User: The target is a methyltransferase domain-containing protein from Pseudomonadota.

Target sequence: MSARHQEILKDNLFTGKIGAEYEFLRIMCPNHTVLAKRVGETVAEWKPGAALKGVEVGCGTGISTLALLAARDDLTLIAIDSAAKMIDQARESLADYVSRGRVDFRQADALEALKALPAASVDVVASNYAIHNFTQDYRAQVLAEIHRVLVPGGLFVNGDRYAIDDRAAHLADTQAMVRQWFRLFRELDRLDLLEDWIVHLYSDESPEHIMYYQPSLTQLAETGFAVTVDFREGVDTLLKAIKT

Starting nanobody: EVQLVESGGGVVQPGGSLRLSCAASGFPSKGGILYWYRQAAGIERELIASIFSDGSTNYVDSVKGRFTISRDNSENTMYLQMNSLRAEDTGLYYCAKITLSSSARGFSFGGVKFVWGQGTLVTVSS

This is the structural model for those sequences.
Amino acid sequence: MSARHQEILKDNLFTGKIGAEYEFLRIMCPNHTVLAKRVGETVAEWKPGAALKGVEVGCGTGISTLALLAARDDLTLIAIDSAAKMIDQARESLADYVSRGRVDFRQADALEALKALPAASVDVVASNYAIHNFTQDYRAQVLAEIHRVLVPGGLFVNGDRYAIDDRAAHLADTQAMVRQWFRLFRELDRLDLLEDWIVHLYSDESPEHIMYYQPSLTQLAETGFAVTVDFREGVDTLLKAIKT
Amino acid sequence: EVQLVESGGGVVQPGGSLRLSCAASGFPSKGGILYWYRQAAGIERELIASIFSDGSTNYVDSVKGRFTISRDNSENTMYLQMNSLRAEDTGLYYCAKITLSSSARGFSFGGVKFVWGQGTLVTVSS
């Protein structure tokens, strides 16, 4: 591989093991990776020149965590996930950031971890594809705690799926997504993994979990946020919620 | 053991054509999806085209109508025909294929691996 090849390739943020996960998500859920990068970009532009304290809710294996940490050097982050396997993988993948004190990965329930923080103690709360997984009642409590821990004028940035309010349009969007999953997992000879993805989707679509677009904007406003939607494609949405 | 090797890159003037090849070897499994990526200096890599084992294809908008992906399953080779080349098409072009370990489950992707070629350089300049 020539020196020019090596120079070009070094421009990739997502390399190695986390890079393989990133590229797989890029194929399976293209907007998931788009939103991870947009969350990072949003934080990069937030209050430039001031060191930021941040919290990430539902960090998973650290894809959006990496996007956040790479976006600006003056961000320190508490990254929360309840799943031990996710936290273990994230710590391994982002070990350099951990050793430099840039991120503290915590296996915890999101609501409990937020309640342990003082009011008005963080500049930014970020999340990517995590808030939609909560039940309606738990989500309301998490959003209230996000509001409480943010400084006045602080930012909550969320890249997530917000269901289309028109039920027939939402069903059509879901059918198109599932059709693509069947095509991909059949080609990979891994319909057993597709089964896992369908069961997860079934839970996300249940009345207890489903996160509709307009009601969610109303919920954020009623919680005390001024909301701007910077990107929406189908269900995939990036929003900013500023504590007023 | 498993390997992807690209060829066919070079220097071409705007409006010109190139045909890239990706030879796959060492893969024990049937078919699978093959991908073309490109990367210019200073930006992250971009997925530009894919082809399924049944010959069905996907393209990003920036290359639709100009690039054609194809495969020859008997030669285990994939091709990218690039026509009407532009300066912004300059970059490193490489092919990729996913492998999944039998232990991969749910959203935990510890067994996911992308097999990458080393790349072939395309330069579009006058």
């Amino acid at each position: 591989m020539s020196a020019r090849h090596q120079e070009i390739l070094k421009d990739n943020l997502f390399t190695g093991k986390i890079g393989a996960e990133y590229e797989f998500l890029r194929i399976m859920c293209p907007n998931h990776t788009v939103l991870a990068k947009r969350v990072g970009e949003t934080v990069a532009e937030w209050k430039p020149g001031a060191a930021l304290k941040g919290v990430e809710v539902g960090c998973g294996t650290g894809i959006s965590t990496l996007a956040l940490l790479a976006a600006r050097d003056d961000l320190t982050l508490i990254a929360i996930d309840s799943a031990a396997k996710m936290i273990d993988q994230a710590r391994e993948s982002l070990a350099d950031y951990v050793s430099r004190g840039r991120v503290d990965f915590r296996q915890a329930d999101a609501l409990e971890a937020l309640k342990a923080l003082p009011a008005a103690s963080v500049d930014v709360v970020a999340s990517n594809y995590a808030i939609h997984n909560f039940t309606q009642d738990y989500r309301a409590q998490v959003l209230a705690e996000i509001h409480r821990v943010l400084v006045p004028g602080g930012l909550f940035v969320n890249g997530d799926r917000y269901a289309i309010d028109d039920r027939a349009a939402h069903l059509a969007d879901t059918q198109a997504m599932v059709r693509q999953w069947f095509r991909l997992f059949r080609e990979l000879d891994r319909l057993d993994l597709l089964e896992d993805w369908i069961v997860h989707l079934y839970s996300d679509e249940s009345p207890e979990h489903i996160m509709y677009y307009q009601p969610s904007l109303t919920q954020l406003a009623e919680t005390g946020f001024a909301v701007t939607v910077d990107f929406r494609e189908g269900v995939d949405t990036l929003l900013k919620a500023i504590k007023t | 053991e498993v390997q992807l090797v690209e060829s066919g890159g070079g220097v071409v003037q705007p409006g010109g054509s190139l045909r890239l090849s990706c030879a796959a070897s060492g893969f024990p499994s049937k078919g699978g999806i093959l991908y073309w990526y490109r990367q210019a200096a200073g930006i992250e890599r971009e997925l530009i085209a894919s082809i399924f084992s049944d010959g069905s294809t996907n393209y990003v908008d920036s290359v639709k109508g100009r690039f054609t992906i194809s495969r020859d399953n008997s030669e285990n080779t994939m091709y990218l025909q690039m026509n009407s080349l532009r300066a912004e098409d300059t970059g490193l072009y490489y092919c990729a294929k996913i492998t999944l370990s039998s232990s991969a489950r749910g959203f935990s992707f510890g067994g996911v691996k992308f097999v990458w070629g080393q790349g072939t350089l395309v330069t579009v300049s006058s």

Model: All structures and binding effects here are computed, not measured, and may be mistaken.

User: Numbering each chain sequentially, what does F52D do in the nanobody's CDR2?

Model: It is predicted to bind more weakly, so the starting design remains the reference. Phe52 rests against the target's Arg183 and Glu187. Aspartate gives up that packing and brings a negative charge near Glu187, probably repelling it. The pose shifts, and binder residues Gly32 and Ile33 also lose hold of that glutamate.

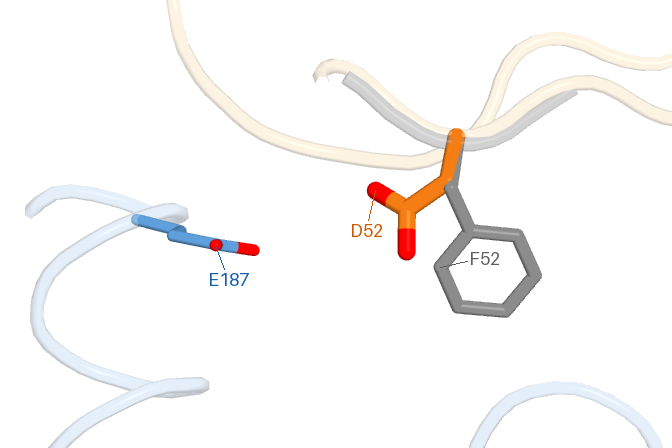
F52D near target Glu187, with the old binder overlaid on the new pose, the old side chain gray, the new one orange and target residues blue. Each close-up shows one of several predicted models, with close polar atoms joined by dashes; some don't hold up in repeat predictions, and the text doesn't count them.

User: What about I33V in CDR1?

Model: This variant scores above the start and becomes the reference. Valine, one carbon smaller, keeps isoleucine's contact with target Glu187, while the binder's Phe114 gains contact with target Ala20. Nothing at position 33 itself clearly explains the improvement.

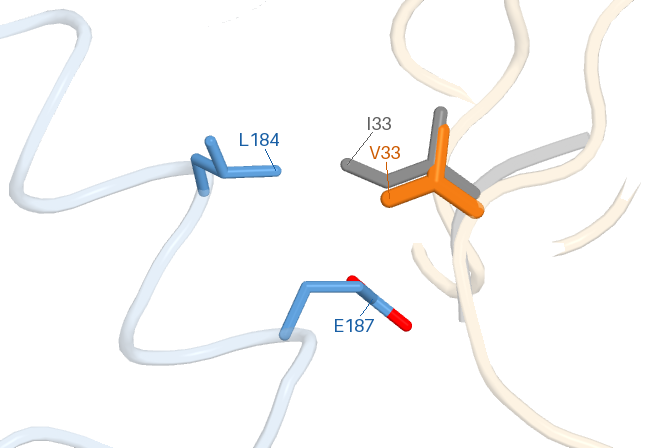
I33V beside target Leu184 and Glu187.

User: How does F52R/S102A/V112T fare, across CDR2 and CDR3?

Model: It scores far below the reference. Beforehand, Phe52 meets target Arg183 and Glu187, Ser102 grazes target Arg190, and Val112 lies against target Ala20 and Phe24. The variant cannot be placed reliably, so its contacts are unknown. Making two hydrophobic contact residues polar may be costly, but no single substitution can be blamed.

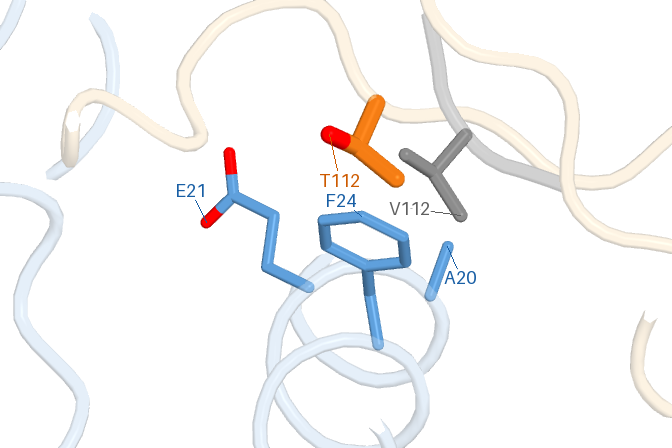
V112T with target Ala20, Glu21 and Phe24.

User: And S108W in CDR3?

Model: Predicted binding is about the same, and the reference stays. Serine only brushes the target's Met86 and Gln89. Tryptophan settles against Met86, but that added contact brings no evident benefit.

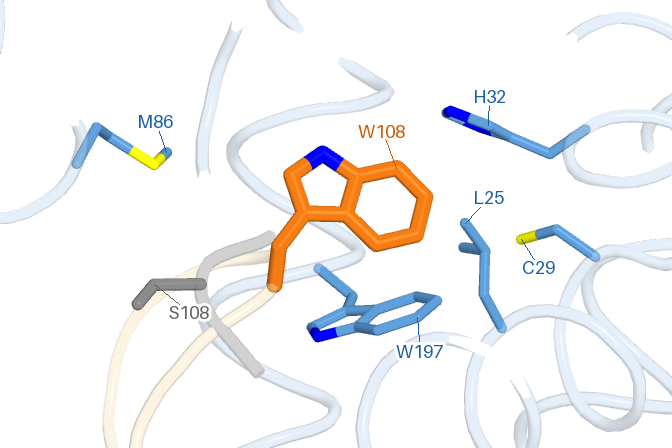
S108W among target Leu25, Cys29, His32, Met86 and Trp197, with the old binder overlaid on the new pose.

User: What comes of S56D/G106A/F109L?

Model: It scores level with the reference and is not kept. In CDR2, Asp56 turns a hydrogen bond with target Arg183 into a salt bridge. In CDR3, Ala106 touches target Asp196 and Trp197, moving its backbone hydrogen bond from the former to the latter. Leu109 retains phenylalanine's contacts with target Glu21, Phe24 and Leu25 but not Trp197, and binder Arg105 loses a salt bridge to target Asp196. Gains and losses may cancel.

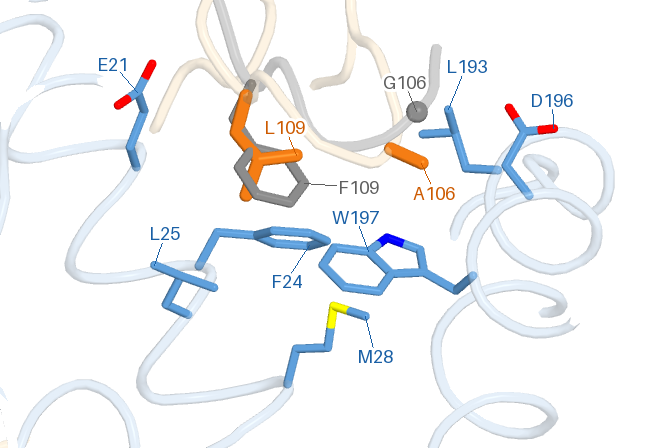
F109L and G106A with target Glu21, Phe24, Leu25, Asp196 and Trp197.

User: What does G32R/G106S/S108W do?

Model: It is predicted to bind more tightly, and all three substitutions enter the reference. In CDR1, Arg32 keeps glycine's backbone hydrogen bond to target Glu187. Ser106 loses the backbone bond to target Asp196 and only skims Leu193. Trp108 now spreads across the target's Glu21, Leu25, Thr61, Ile63 and Met86, a largely nonpolar patch suited to a broad ring. Binder Val33 also gains a backbone bond to target Glu187. Since S108W alone makes no difference, the gain seems to need one or both of the other substitutions.

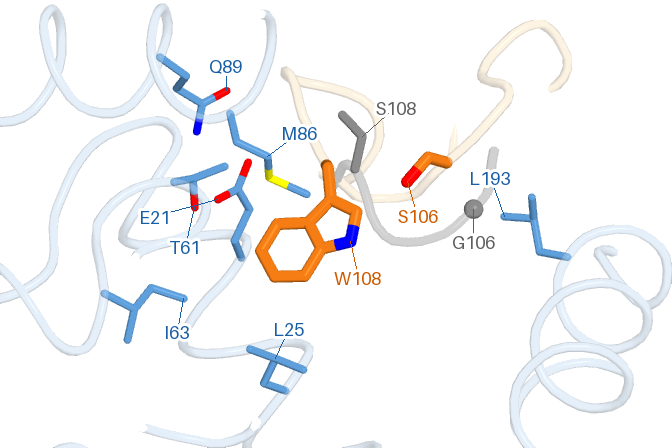
S108W and G106S with target Glu21, Leu25, Thr61, Ile63, Met86 and Leu193.

User: What happens with D54P in CDR2?

Model: It is expected to hurt badly. Neither aspartate nor proline holds a lasting contact with the target here, yet the nanobody adopts a different pose. Proline restricts the backbone and lacks an amide hydrogen, so it may distort the turn that presents the binder's Phe52 and Ser53 to target Glu187.

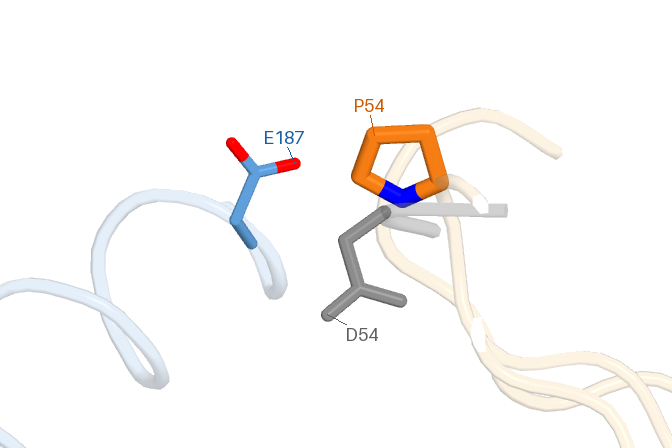
D54P and target Glu187, with the old binder overlaid on the new pose.

User: How about F52W?

Model: This variant is predicted to bind much more weakly. Tryptophan keeps phenylalanine's contacts with target Arg183 and Glu187 and adds Leu184. In the binder's framework, however, Gln39 loses its hydrogen bond and packing with target Ile8, and Gly42 its backbone bond to target Asp11. The larger ring may nudge the whole nanobody out of position.

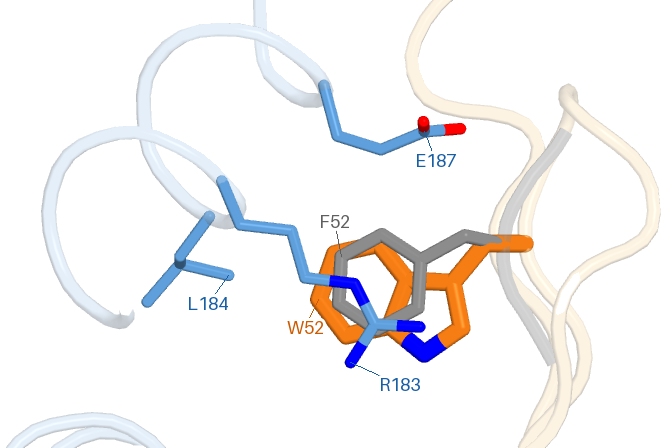
F52W against target Arg183, Leu184 and Glu187.

User: And F107I in CDR3?

Model: It is expected to help, and Ile107 joins the reference. Phenylalanine contacts the target's Phe24, Leu25 and Trp197, whereas isoleucine keeps just the aromatic partners. A compact hydrophobic side chain may fit more comfortably beside the binder's Trp108, though the contacts alone do not explain the gain.

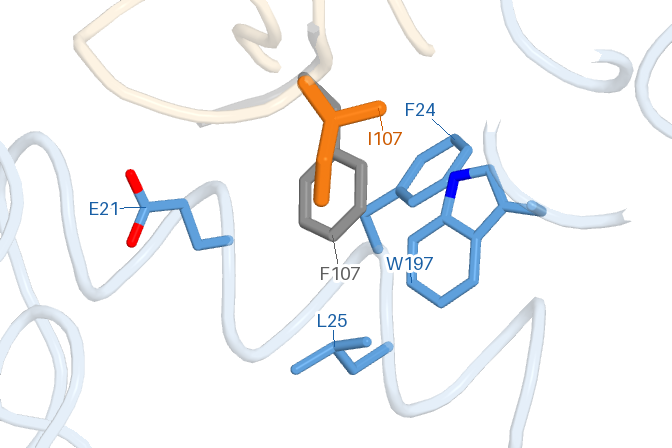
F107I with target Glu21, Phe24, Leu25 and Trp197.

User: What does F52W do with Ile107 in place?

Model: It scores below the new reference. Trp52 again adds target Leu184 to its neighbours, and again framework contacts change. Binder Glu44 gains a salt bridge to target Arg26, but binder Arg45 loses its salt bridge to target Glu23 and its packing there and at Asn12. Both backgrounds suggest that extra bulk at position 52 unsettles distant contacts.

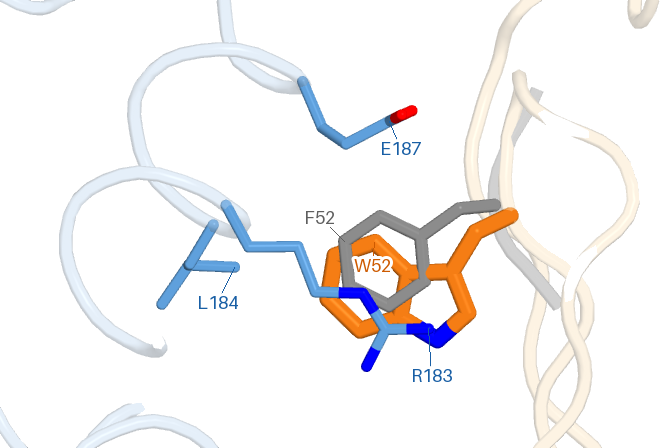
F52W beside target Arg183, Leu184 and Glu187.

User: What about I107G?

Model: Weaker binding is predicted. Glycine has no side chain to replace isoleucine against target Phe24 and Trp197, and the binder's adjacent Trp108 loses target Glu21 and Leu25. Binder Phe109 picks up target Glu21 and Phe24, apparently too little to offset the lost packing and a probably looser loop.

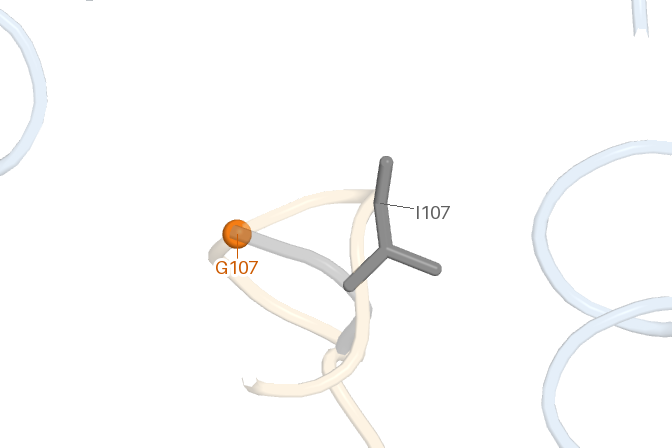
I107G, with the old binder overlaid on the new pose and no target residue near enough to draw.

User: How does W108Q compare?

Model: It scores below the reference, in which Trp108 lies against target Glu21, Leu25 and Trp197. Glutamine keeps Glu21 but trades the others for Thr61 and Met86, and binder Phe109 loses its backbone hydrogen bonds to target Glu21 and Gln89. In this version of the loop, the ring seems both to cover nonpolar surface and to position its neighbour.

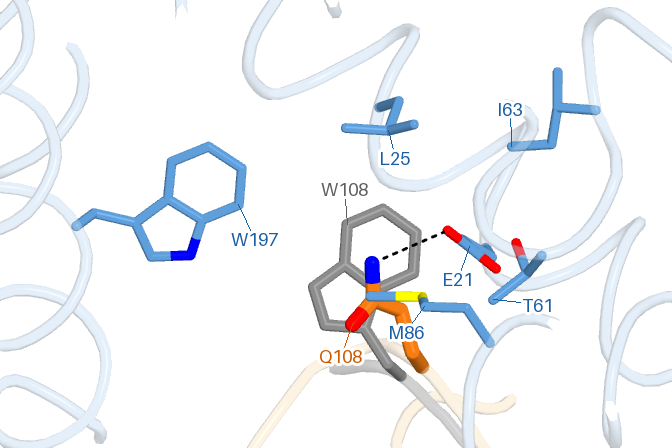
W108Q among target Glu21, Leu25, Thr61, Ile63, Met86 and Trp197.

User: And G110L, further along CDR3?

Model: The substitution is expected to hurt. Glycine makes only glancing contact with target Lys17, Glu21 and Gln89, while leucine reaches Phe24 and Leu193. Meanwhile, binder Leu100 loses target Leu193, and the binder's Trp108 packing and Phe109 backbone bond with target Glu21 disappear. The new side chain probably rearranges the loop at its neighbours' expense.

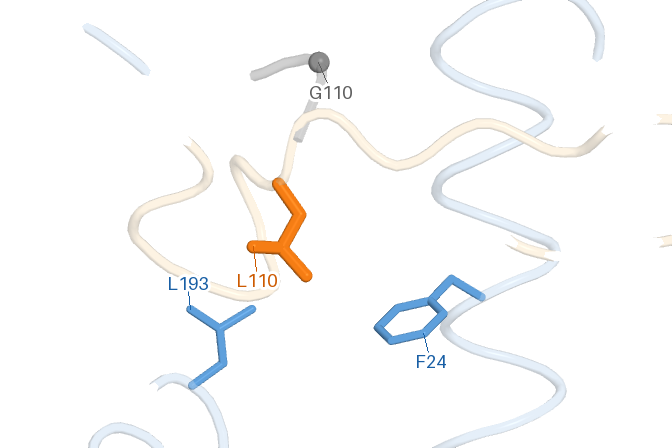
G110L with target Phe24 and Leu193, the old binder overlaid on the new pose.

User: What is the effect of K113V?

Model: It scores far below the reference. Lys113, late in CDR3, scarcely reaches target Ala20, and valine makes no stable contact. Elsewhere, binder Leu47 and Ile98 part from target Arg26 and Ile27, respectively. An effect on loop shape is plausible, but the local contacts do not account for so large a drop.

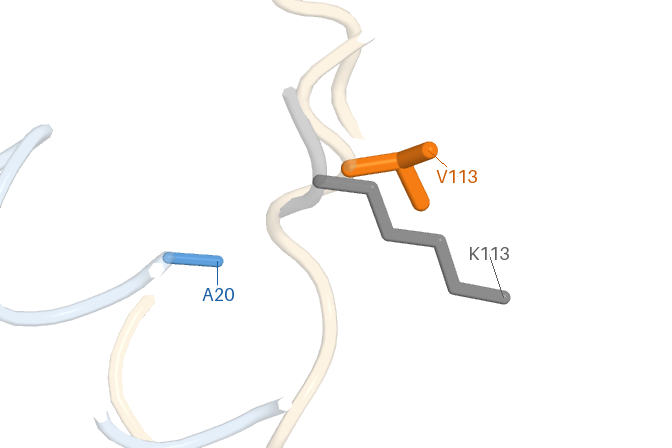
K113V near target Ala20.

User: What about R32V/Y35F/F109R?

Model: Much weaker binding is predicted. In CDR1, Val32 and the adjacent Val33 lose their backbone hydrogen bonds to target Glu187, while Phe35 keeps tyrosine's contact with target Ile27. In CDR3, Arg109 finds no lasting partner, giving up phenylalanine's packing against target Lys85, Met86 and Gln89 and its backbone bonds to Glu21 and Gln89. Losses in either loop could matter, and this variant cannot separate them.

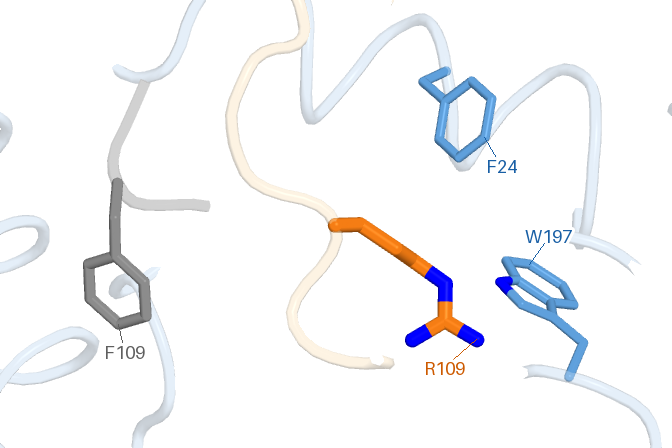
F109R with target Phe24 and Trp197, the old binder overlaid on the new pose.

User: Which variant ranks highest overall?

Model: The one carrying G32R/I33V/G106S/F107I/S108W. It is predicted to bind far more tightly than the start, with a confidently modelled interface.

Its sequence is: EVQLVESGGGVVQPGGSLRLSCAASGFPSKGRVLYWYRQAAGIERELIASIFSDGSTNYVDSVKGRFTISRDNSENTMYLQMNSLRAEDTGLYYCAKITLSSSARSIWFGGVKFVWGQGTLVTVSS

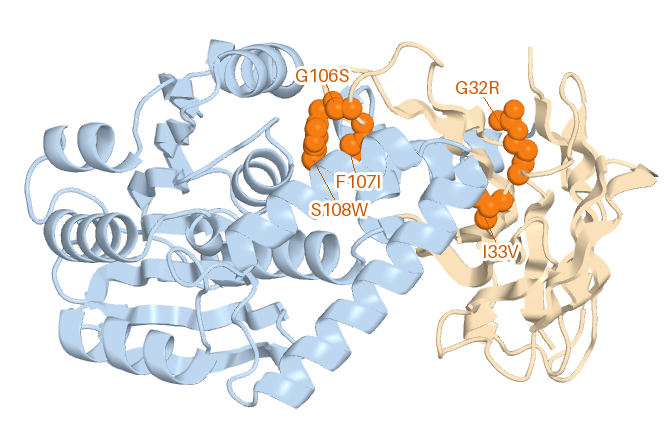
The whole final complex, with the target pale blue, the binder pale orange and side chains that differ from the start as orange spheres.

User: What does this target want from a binder?

Model: The predictions favor a hydrophobic CDR3 over the target's Phe24, Leu25, Ile27 and Trp197. That means compact isoleucine at 107 and, alongside the other retained substitutions, tryptophan at 108, supported by the binder's Ile98, Val112 and Phe114. Binder Leu100 and Phe109 extend the packing to target Leu188 and Met86, respectively.

Around target Glu187, they favor phenylalanine at binder position 52 and valine at 33, with hydrogen bonds from Ser53 and the CDR1 backbone. The framework also carries part of the modelled interface, though no variant changes it: Tyr37 and Arg45 make polar contacts with target Glu23, and Leu92 and Tyr94 cover target Leu9.

The predictions disfavor aspartate or tryptophan at 52, proline at 54, glycine at 107, glutamine at 108, leucine in place of Gly110 and valine in place of Lys113. More broadly, they favor preserving residues that may shape the loops, even where these hardly meet the target, and avoiding bulk that gains a contact by displacing others.